Side-chain substitutions in a minibinder against a DUF4298 domain-containing protein

The target was a DUF4298 domain-containing protein, and the sequence used may represent a single domain of it: MPNYNPQELQQKYEQWCKLHRQQLEAQQQFLQAEALQNELKDYYLNLQWMTDRETDLPIEHSGDEYSIFSEDALWSMLSDHDELARKWMRLGLDAIDRK

Its site was a largely helical surface that mixed aromatic and aliphatic side chains with acidic ones. The starting design was a 67-residue minibinder: SMTIKEIEREIRKVLRDVLAEAQIKGNEAKAQQARDTLLAAIVSKDKARLERLLRQLQNILAAVKAQ

The predicted pose of the binder on its target:
């Protein structure tokens, strides 16, 4: 007969539940991040972003994040969002295929 | 030859010129083509594709200037 430990399995189930809730929360955060990215994308693709950067328009930013006028901040944001979107799709497809 | 970073930098520079000239000429179609070209470059992981997109953007600039 299989040697199952129900108490250990209960703890694994509860860990799964916690991870599942965190994943649902991350999905909502992804949508919120996408909405922010779309607004920043519109500005970045506008002639005004290049003009504001070239004139050294003063802005304040936290020490934890680059200025939106840095060489790569908005470019990397758009690239990283696309890459993360592709990773979400791959994870989902792989999970379905394992069934 | 150019590094990937130098190509990306040049793409942004040419885009600025296209958008400025397209605004002067009232050519929104070319402005949108240029923005779409930049978006394709941002998601590219390949140097050869970036070089092709740079040339495409330079061609858009030449077309708007000739208008």
């Amino acid at each position: 007969m299989p040697n199952y430990n129900p108490q250990e399995l209960q703890q694994k189930y509860e860990q799964w539940c916690k991870l599942h809730r965190q994943q649902l929360e991350a999905q909502q955060q992804f949508l919120q991040a996408e909405a922010l990215q779309n607004e920043l994308k519109d500005y970045y693709l506008n002639l005004q972003w290049m003009t504001d950067r070239e004139t050294d328009l003063p802005i304040e930013h936290s020490g934890d994040e680059y200025s939106i006028f840095s060489e790569d901040a908005l470019w990397s944001m758009l690239s990283d969002h696309d890459e993360l979107a592709r990773k979400w799709m791959r994870l989902g497809l792989d999970a379905i295929d394992r069934k | 030859s150019m590094t990937i970073k130098e190509i990306e930098r040049e793409i942004r520079k040419v885009l600025r010129d296209v958008l400025a000239e397209a605004q002067i000429k009232g050519n929104e179609a070319k402005a949108q083509q240029a923005r779409d070209t930049l978006l394709a470059a941002i998601v590219s992981k390949d140097k050869a594709r970036l070089e092709r997109l740079l040339r495409q953007l330079q061609n858009i600039l030449a077309a708007v200037k000739a208008q």

Binder helix 1 lay against target Met50 and Trp75 and formed salt bridges to Glu54, Glu71 and Asp72. Helix 2 covered target Lys41, Leu45, Trp75, Leu78, Ser79 and Asp82. All structures and binding effects described here were computed, and experiments might show something different.

Round 1. Lys5Met and Leu38Glu were applied to the starting design, in which binder Lys5 formed a salt bridge with target Asp72 and Leu38 rested against target Leu45 and Trp75. The pair was predicted to be harmful and was dropped. The variant could not be placed reliably on the target. A carboxylate in a hydrophobic patch was a plausible cause, though its effect could not be separated from removal of the lysine.

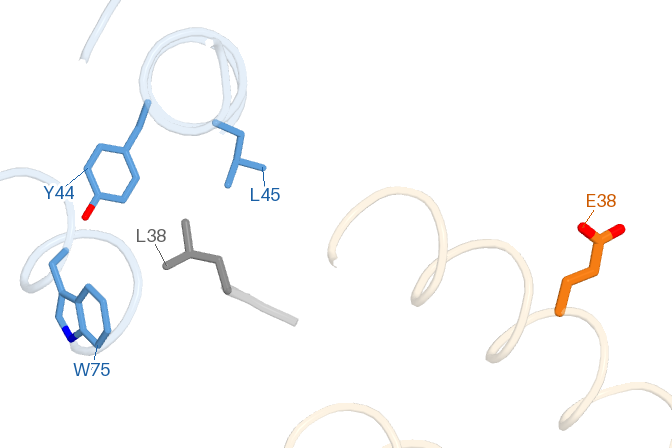
Leu38Glu is laid onto the earlier design's pose, with the old side chain gray, the new one orange, and target Tyr44, Leu45 and Trp75 blue. These views use one predicted model apiece and draw its polar contacts as dashes; the discussion ignores those that don't recur across predictions.

Round 2. Glu8Phe and Arg9Asn altered helix 1, where Glu8 touched target Trp75 and Arg9 paired with target Glu71. This combination was expected to reduce affinity relative to the starting design. Its binding geometry was uncertain. Asparagine is short and neutral, so loss of the charge pair may have contributed, as may the bulk of phenylalanine.

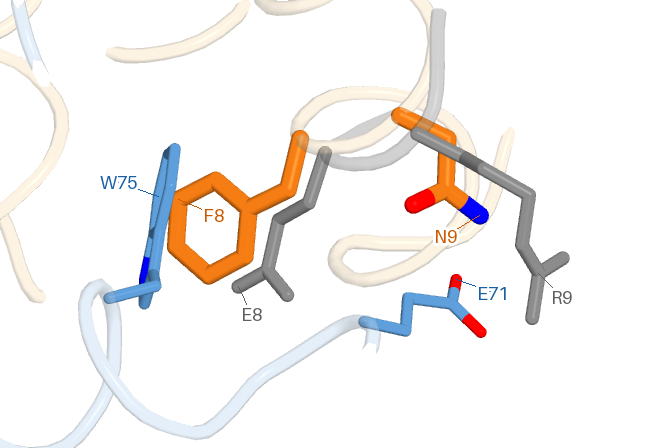
Glu8Phe and Arg9Asn are shown with target Glu71 and Trp75.

Round 3. Lys45His replaced a binder loop residue that hydrogen-bonded to target Ser79. The substitution was predicted to be harmless, but brought no clear gain and was not kept. Histidine only grazed target Ser79 and Asp82, suggesting that the original hydrogen bond contributed little.

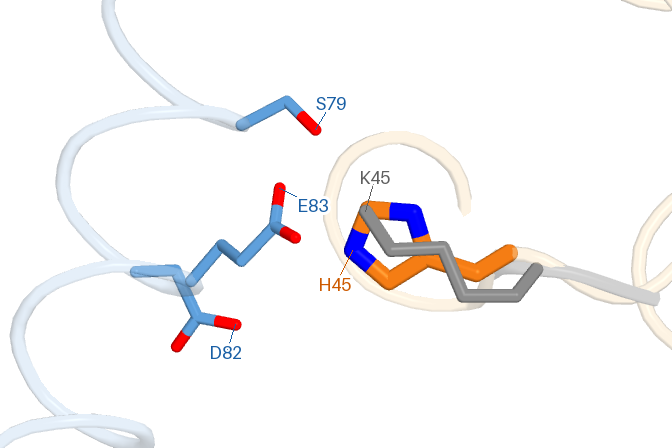
Lys45His is shown with target Ser79, Asp82 and Glu83.

Round 4. Ile42Trp changed a helix 2 residue seated against target Trp75, Leu78 and Ser79. Reduced affinity was expected, and isoleucine stayed. No dependable model of the complex emerged, but the indole may have been too large for the space that isoleucine occupied.

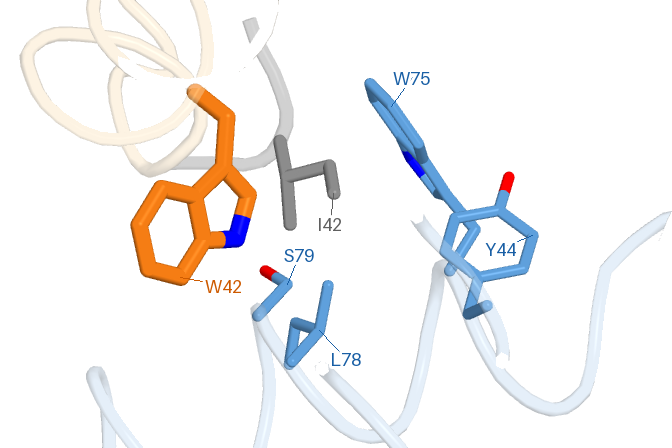
Ile42Trp is shown with target Tyr44, Trp75, Leu78 and Ser79.

Round 5. Arg9Asn was combined with Ile42His, altering the partner of target Glu71 and the residue touching target Trp75, Leu78 and Ser79. Together they were predicted to be harmful, and neither was retained. The new contacts could not be established. Position 42 may suit an aliphatic side chain better than a ring, although Arg9Asn could also explain the result.

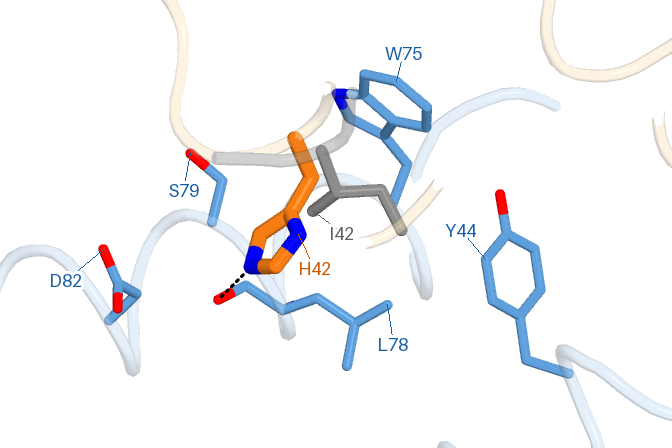
Ile42His is shown with target Tyr44, Trp75, Leu78, Ser79 and Asp82.

Round 6. Leu39Val shortened a helix 2 side chain that contacted target Lys41 and Leu45. Affinity was expected to stay about the same, so the starting design remained the running best. The variant's placement was uncertain, however, and contacts could not explain the apparent tolerance.

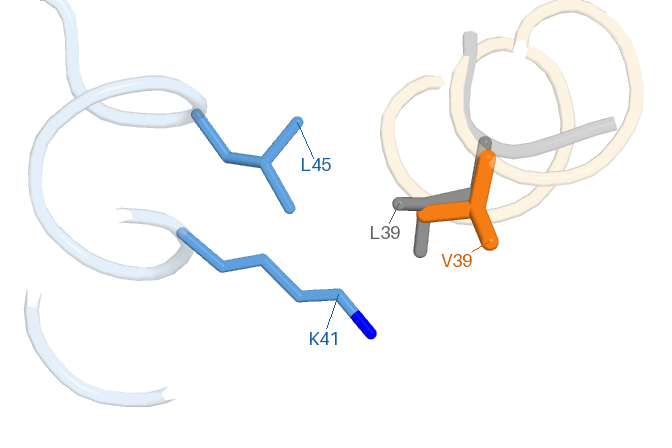
Leu39Val is shown with target Lys41 and Leu45.

Round 7. Leu15Phe and Arg16Lys changed neighbors on helix 1 that both touched target Met50, with Arg16 also pairing with target Glu54. They were expected to enhance affinity, and the variant became the running best. Phe15 reached target Leu45 as well as Met50, while Lys16 preserved the arginine's contacts. Elsewhere, binder Arg35 gained a hydrogen bond to the target Leu45 backbone, Leu38 lost touch with that residue, and Lys5 lost its salt bridge. Broader hydrophobic coverage by the phenyl ring was a plausible explanation, but neither substitution was tested alone.

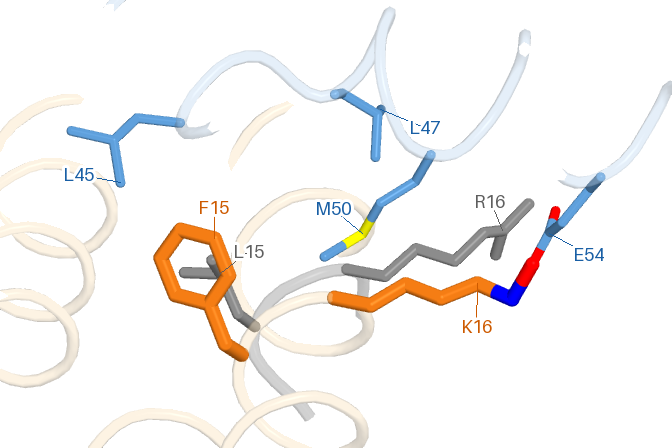
Leu15Phe and Arg16Lys are shown with target Leu45, Leu47, Met50 and Glu54.

Round 8. Arg35Thr and Leu39Phe were introduced on helix 2 of the new running best. Arg35 lay against target Leu45 and bonded to its backbone, while Leu39 touched target Lys41 and Leu45. The pair was predicted to be harmful and was set aside. No trustworthy arrangement of the chains was obtained. Threonine may have been too short to reach the backbone, or phenylalanine may have crowded the interface.

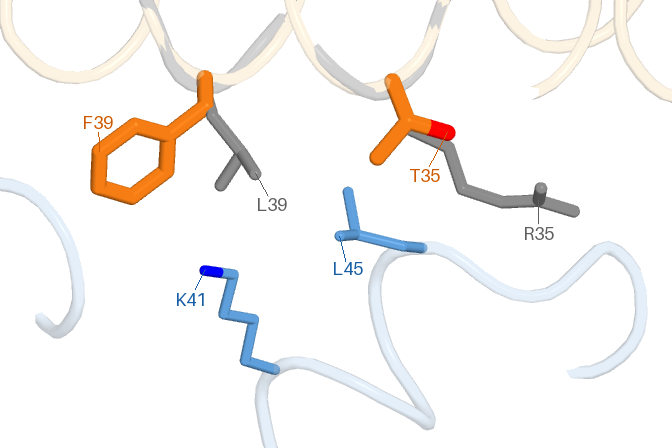
Arg35Thr and Leu39Phe are shown with target Lys41 and Leu45.

Round 9. Lys16Tyr and Ala20Lys lay one turn apart on helix 1. Lys16 had touched target Met50 and paired with Glu54, whereas Ala20 only brushed target Leu47. The substitutions were expected to enhance affinity greatly, and both were carried forward. Tyr16 rested against target Trp49 and Met50 and hydrogen-bonded to the Tyr44 backbone. Lys20 lay along target Leu47 and took over the Glu54 salt bridge, and binder Ile11 gained contact with target Trp75. Tyrosine probably suited this site by combining a broad nonpolar face with a hydroxyl group, though this round alone could not divide the credit.

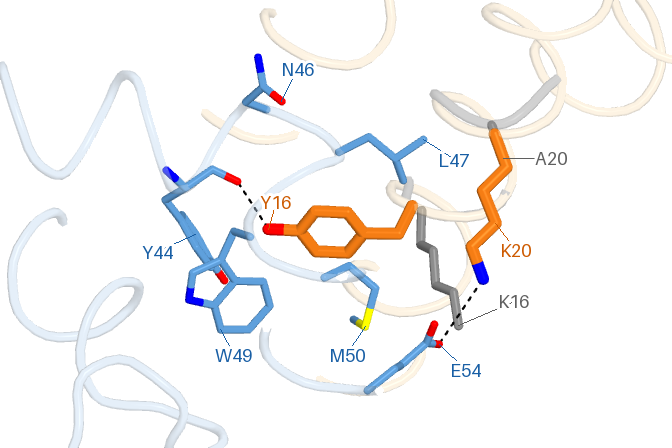
Lys16Tyr and Ala20Lys are shown with target Tyr44, Asn46, Leu47, Trp49, Met50 and Glu54.

Round 10. Arg9His and Tyr16Val replaced the partner of target Glu71 and the ring that engaged target Tyr44, Trp49 and Met50. Predicted to be harmful, they were discarded. His9 scarcely reached Glu71, and Val16 retained only the Met50 contact. Binder Ile11 lost its contact and Lys20 its salt bridge, although Arg12 gained a hydrogen bond to the target Glu71 backbone. Shorter reach at either substituted position could have been responsible.

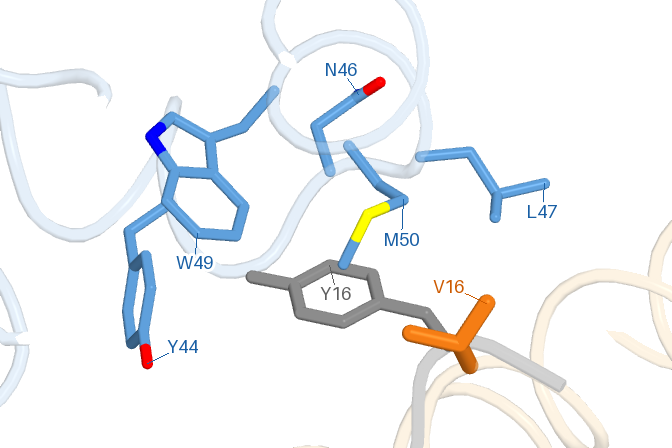
Tyr16Val is shown with target Tyr44, Asn46, Leu47, Trp49 and Met50.

Round 11. Tyr16Asp changed the same tyrosine, while Leu19Ile altered a helix 1 residue resting on target Leu47. A large reduction in affinity was expected, and the running best stood. Ile19 still touched Leu47, but Asp16 contacted only target Met50. Binder Arg12 exchanged its interactions with target Glu71 and Trp75 for ones with Tyr44, Ile11 left Trp75, and Lys5 regained its salt bridge. Replacing an aromatic ring with a charge beside nonpolar residues was probably costly, though isoleucine's different branching may also have mattered.

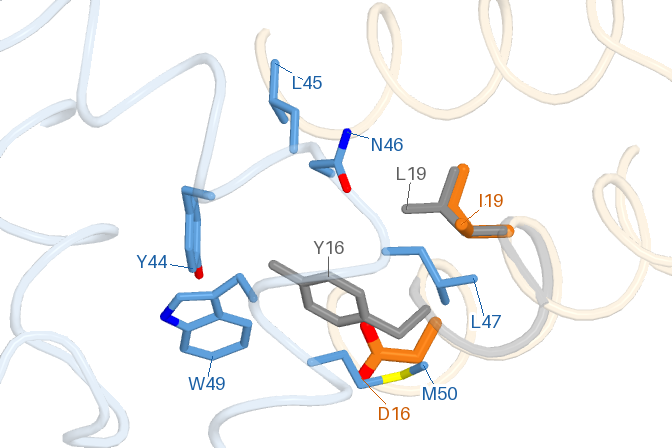
Tyr16Asp and Leu19Ile are shown with target Tyr44, Leu45, Asn46, Leu47, Trp49 and Met50.

Round 12. Tyr16Asp and Leu19Asp replaced the side chains spanning target Tyr44, Leu47, Trp49 and Met50. This pair was predicted to be very harmful and was not adopted. The complex could not be modelled with confidence. Carboxylates are costly to strip of water, and this largely nonpolar patch probably offered little compensation.

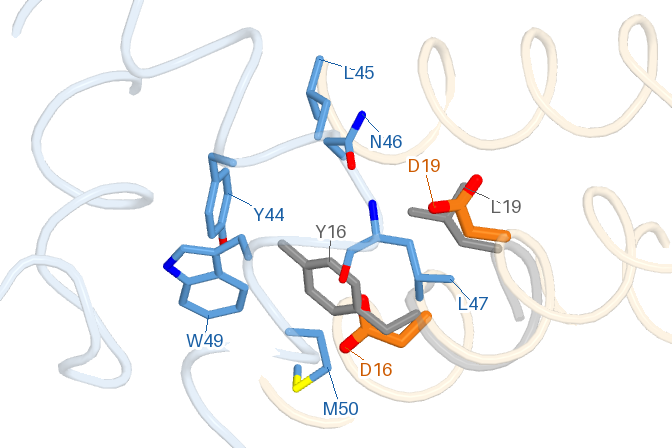
Tyr16Asp and Leu19Asp are shown with target Tyr44, Leu45, Asn46, Leu47, Trp49 and Met50.

Round 13. Lys20Ala restored the starting residue where lysine touched target Leu47 and paired with Glu54. It was predicted to be harmless, and without a clear gain the running best kept Lys20. Alanine maintained contact with Leu47 but had no salt bridge. That charge pair therefore appeared dispensable, pointing to Tyr16 as the main source of the gain in round 9.

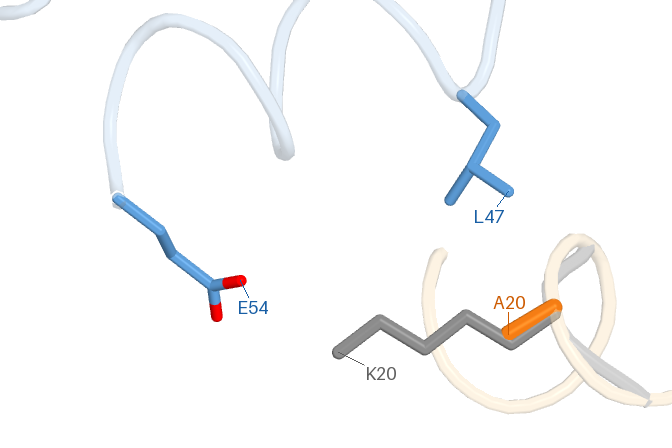
Lys20Ala is shown with target Leu47 and Glu54.

Round 14. Leu38Phe enlarged a helix 2 residue that by then contacted only target Trp75. The substitution was predicted to be helpful and entered the running best. Phe38 kept that contact and extended to target Tyr44 and Leu45. Its ring likely filled the hydrophobic space among them more completely, consistent with the outcome for the glutamate-containing variant in round 1.

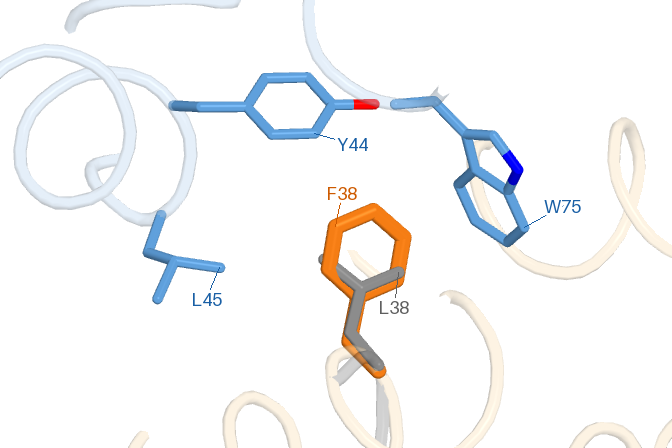
Leu38Phe is shown with target Tyr44, Leu45 and Trp75.

Round 15. Phe15Ile replaced a helix 1 ring that at this stage lay against target Leu45. It was expected to reduce affinity sharply, so phenylalanine was retained. Ile15 made no persistent contact with the target, although binder Gln23 now touched target Leu47. Hydrophobicity alone seemed insufficient here, with the ring probably supplying the necessary reach.

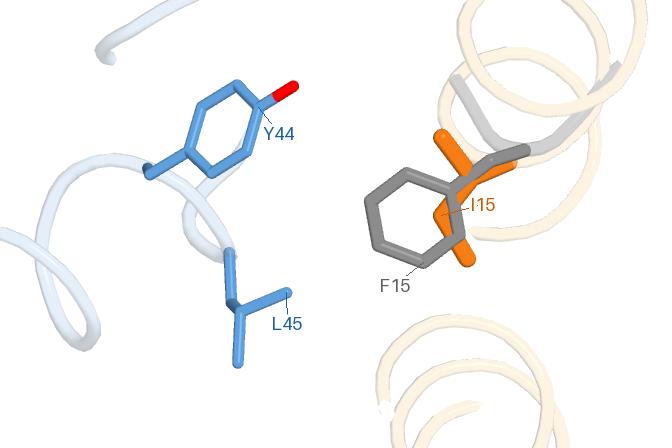
Phe15Ile is shown with target Tyr44 and Leu45.

Round 16. Leu19Ser changed the leucine lying against target Leu47. The predicted effect was very harmful, and the substitution was rejected. Ser19 still touched Leu47, as did binder Gln23, while Arg35 lost its hydrogen bond to the target Leu45 backbone. These shifts only partly explained so large an effect, but a small polar side chain presumably buried much less nonpolar surface.

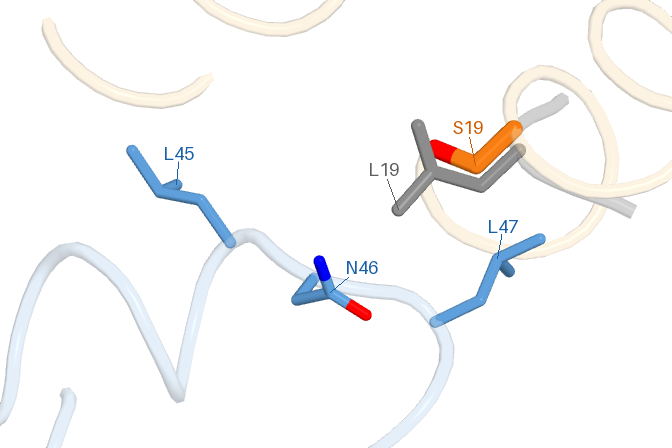
Leu19Ser is shown with target Leu45, Asn46 and Leu47.

The best design overall came from round 14 and differed from the start by Leu15Phe, Arg16Tyr, Ala20Lys and Leu38Phe. Its interface was modelled with confidence, and its predicted binding was far better than that of the starting design. Its sequence was: SMTIKEIEREIRKVFYDVLKEAQIKGNEAKAQQARDTFLAAIVSKDKARLERLLRQLQNILAAVKAQ

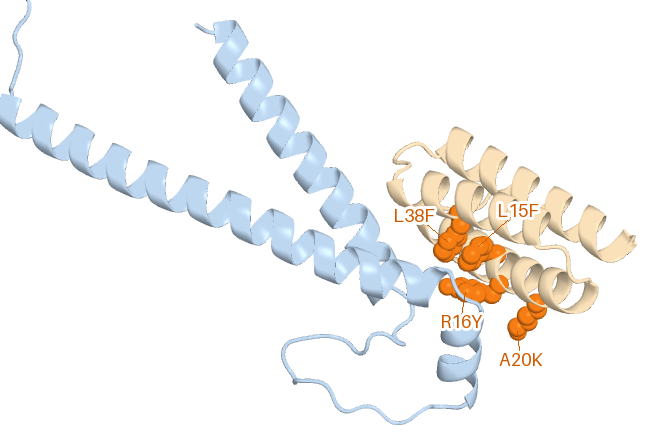
The final complex is shown with the target pale blue, the binder pale orange, and side chains that differ from the start as orange spheres.

Taken together, the predictions favored broad hydrophobic coverage of target Tyr44, Leu45, Leu47, Trp49, Met50 and Trp75. On binder helix 1, this meant phenylalanine at position 15, leucine at 19, and a tyrosine at 16 that could also hydrogen-bond to the target backbone. On helix 2, it meant phenylalanine at 38 and isoleucine at 42. Binder Arg9 and Arg12 complemented target Glu71, and Arg35 bonded to the target Leu45 backbone, though their individual contributions were not isolated. The binder's lysines at 20 and 45 appeared replaceable. The predictions disfavored isoleucine in place of the ring at 15, a small polar residue at 19 and a bulky ring at 42. On the less direct evidence of paired substitutions, they also argued against shrinking position 16 or placing acidic side chains at 16, 19 or 38.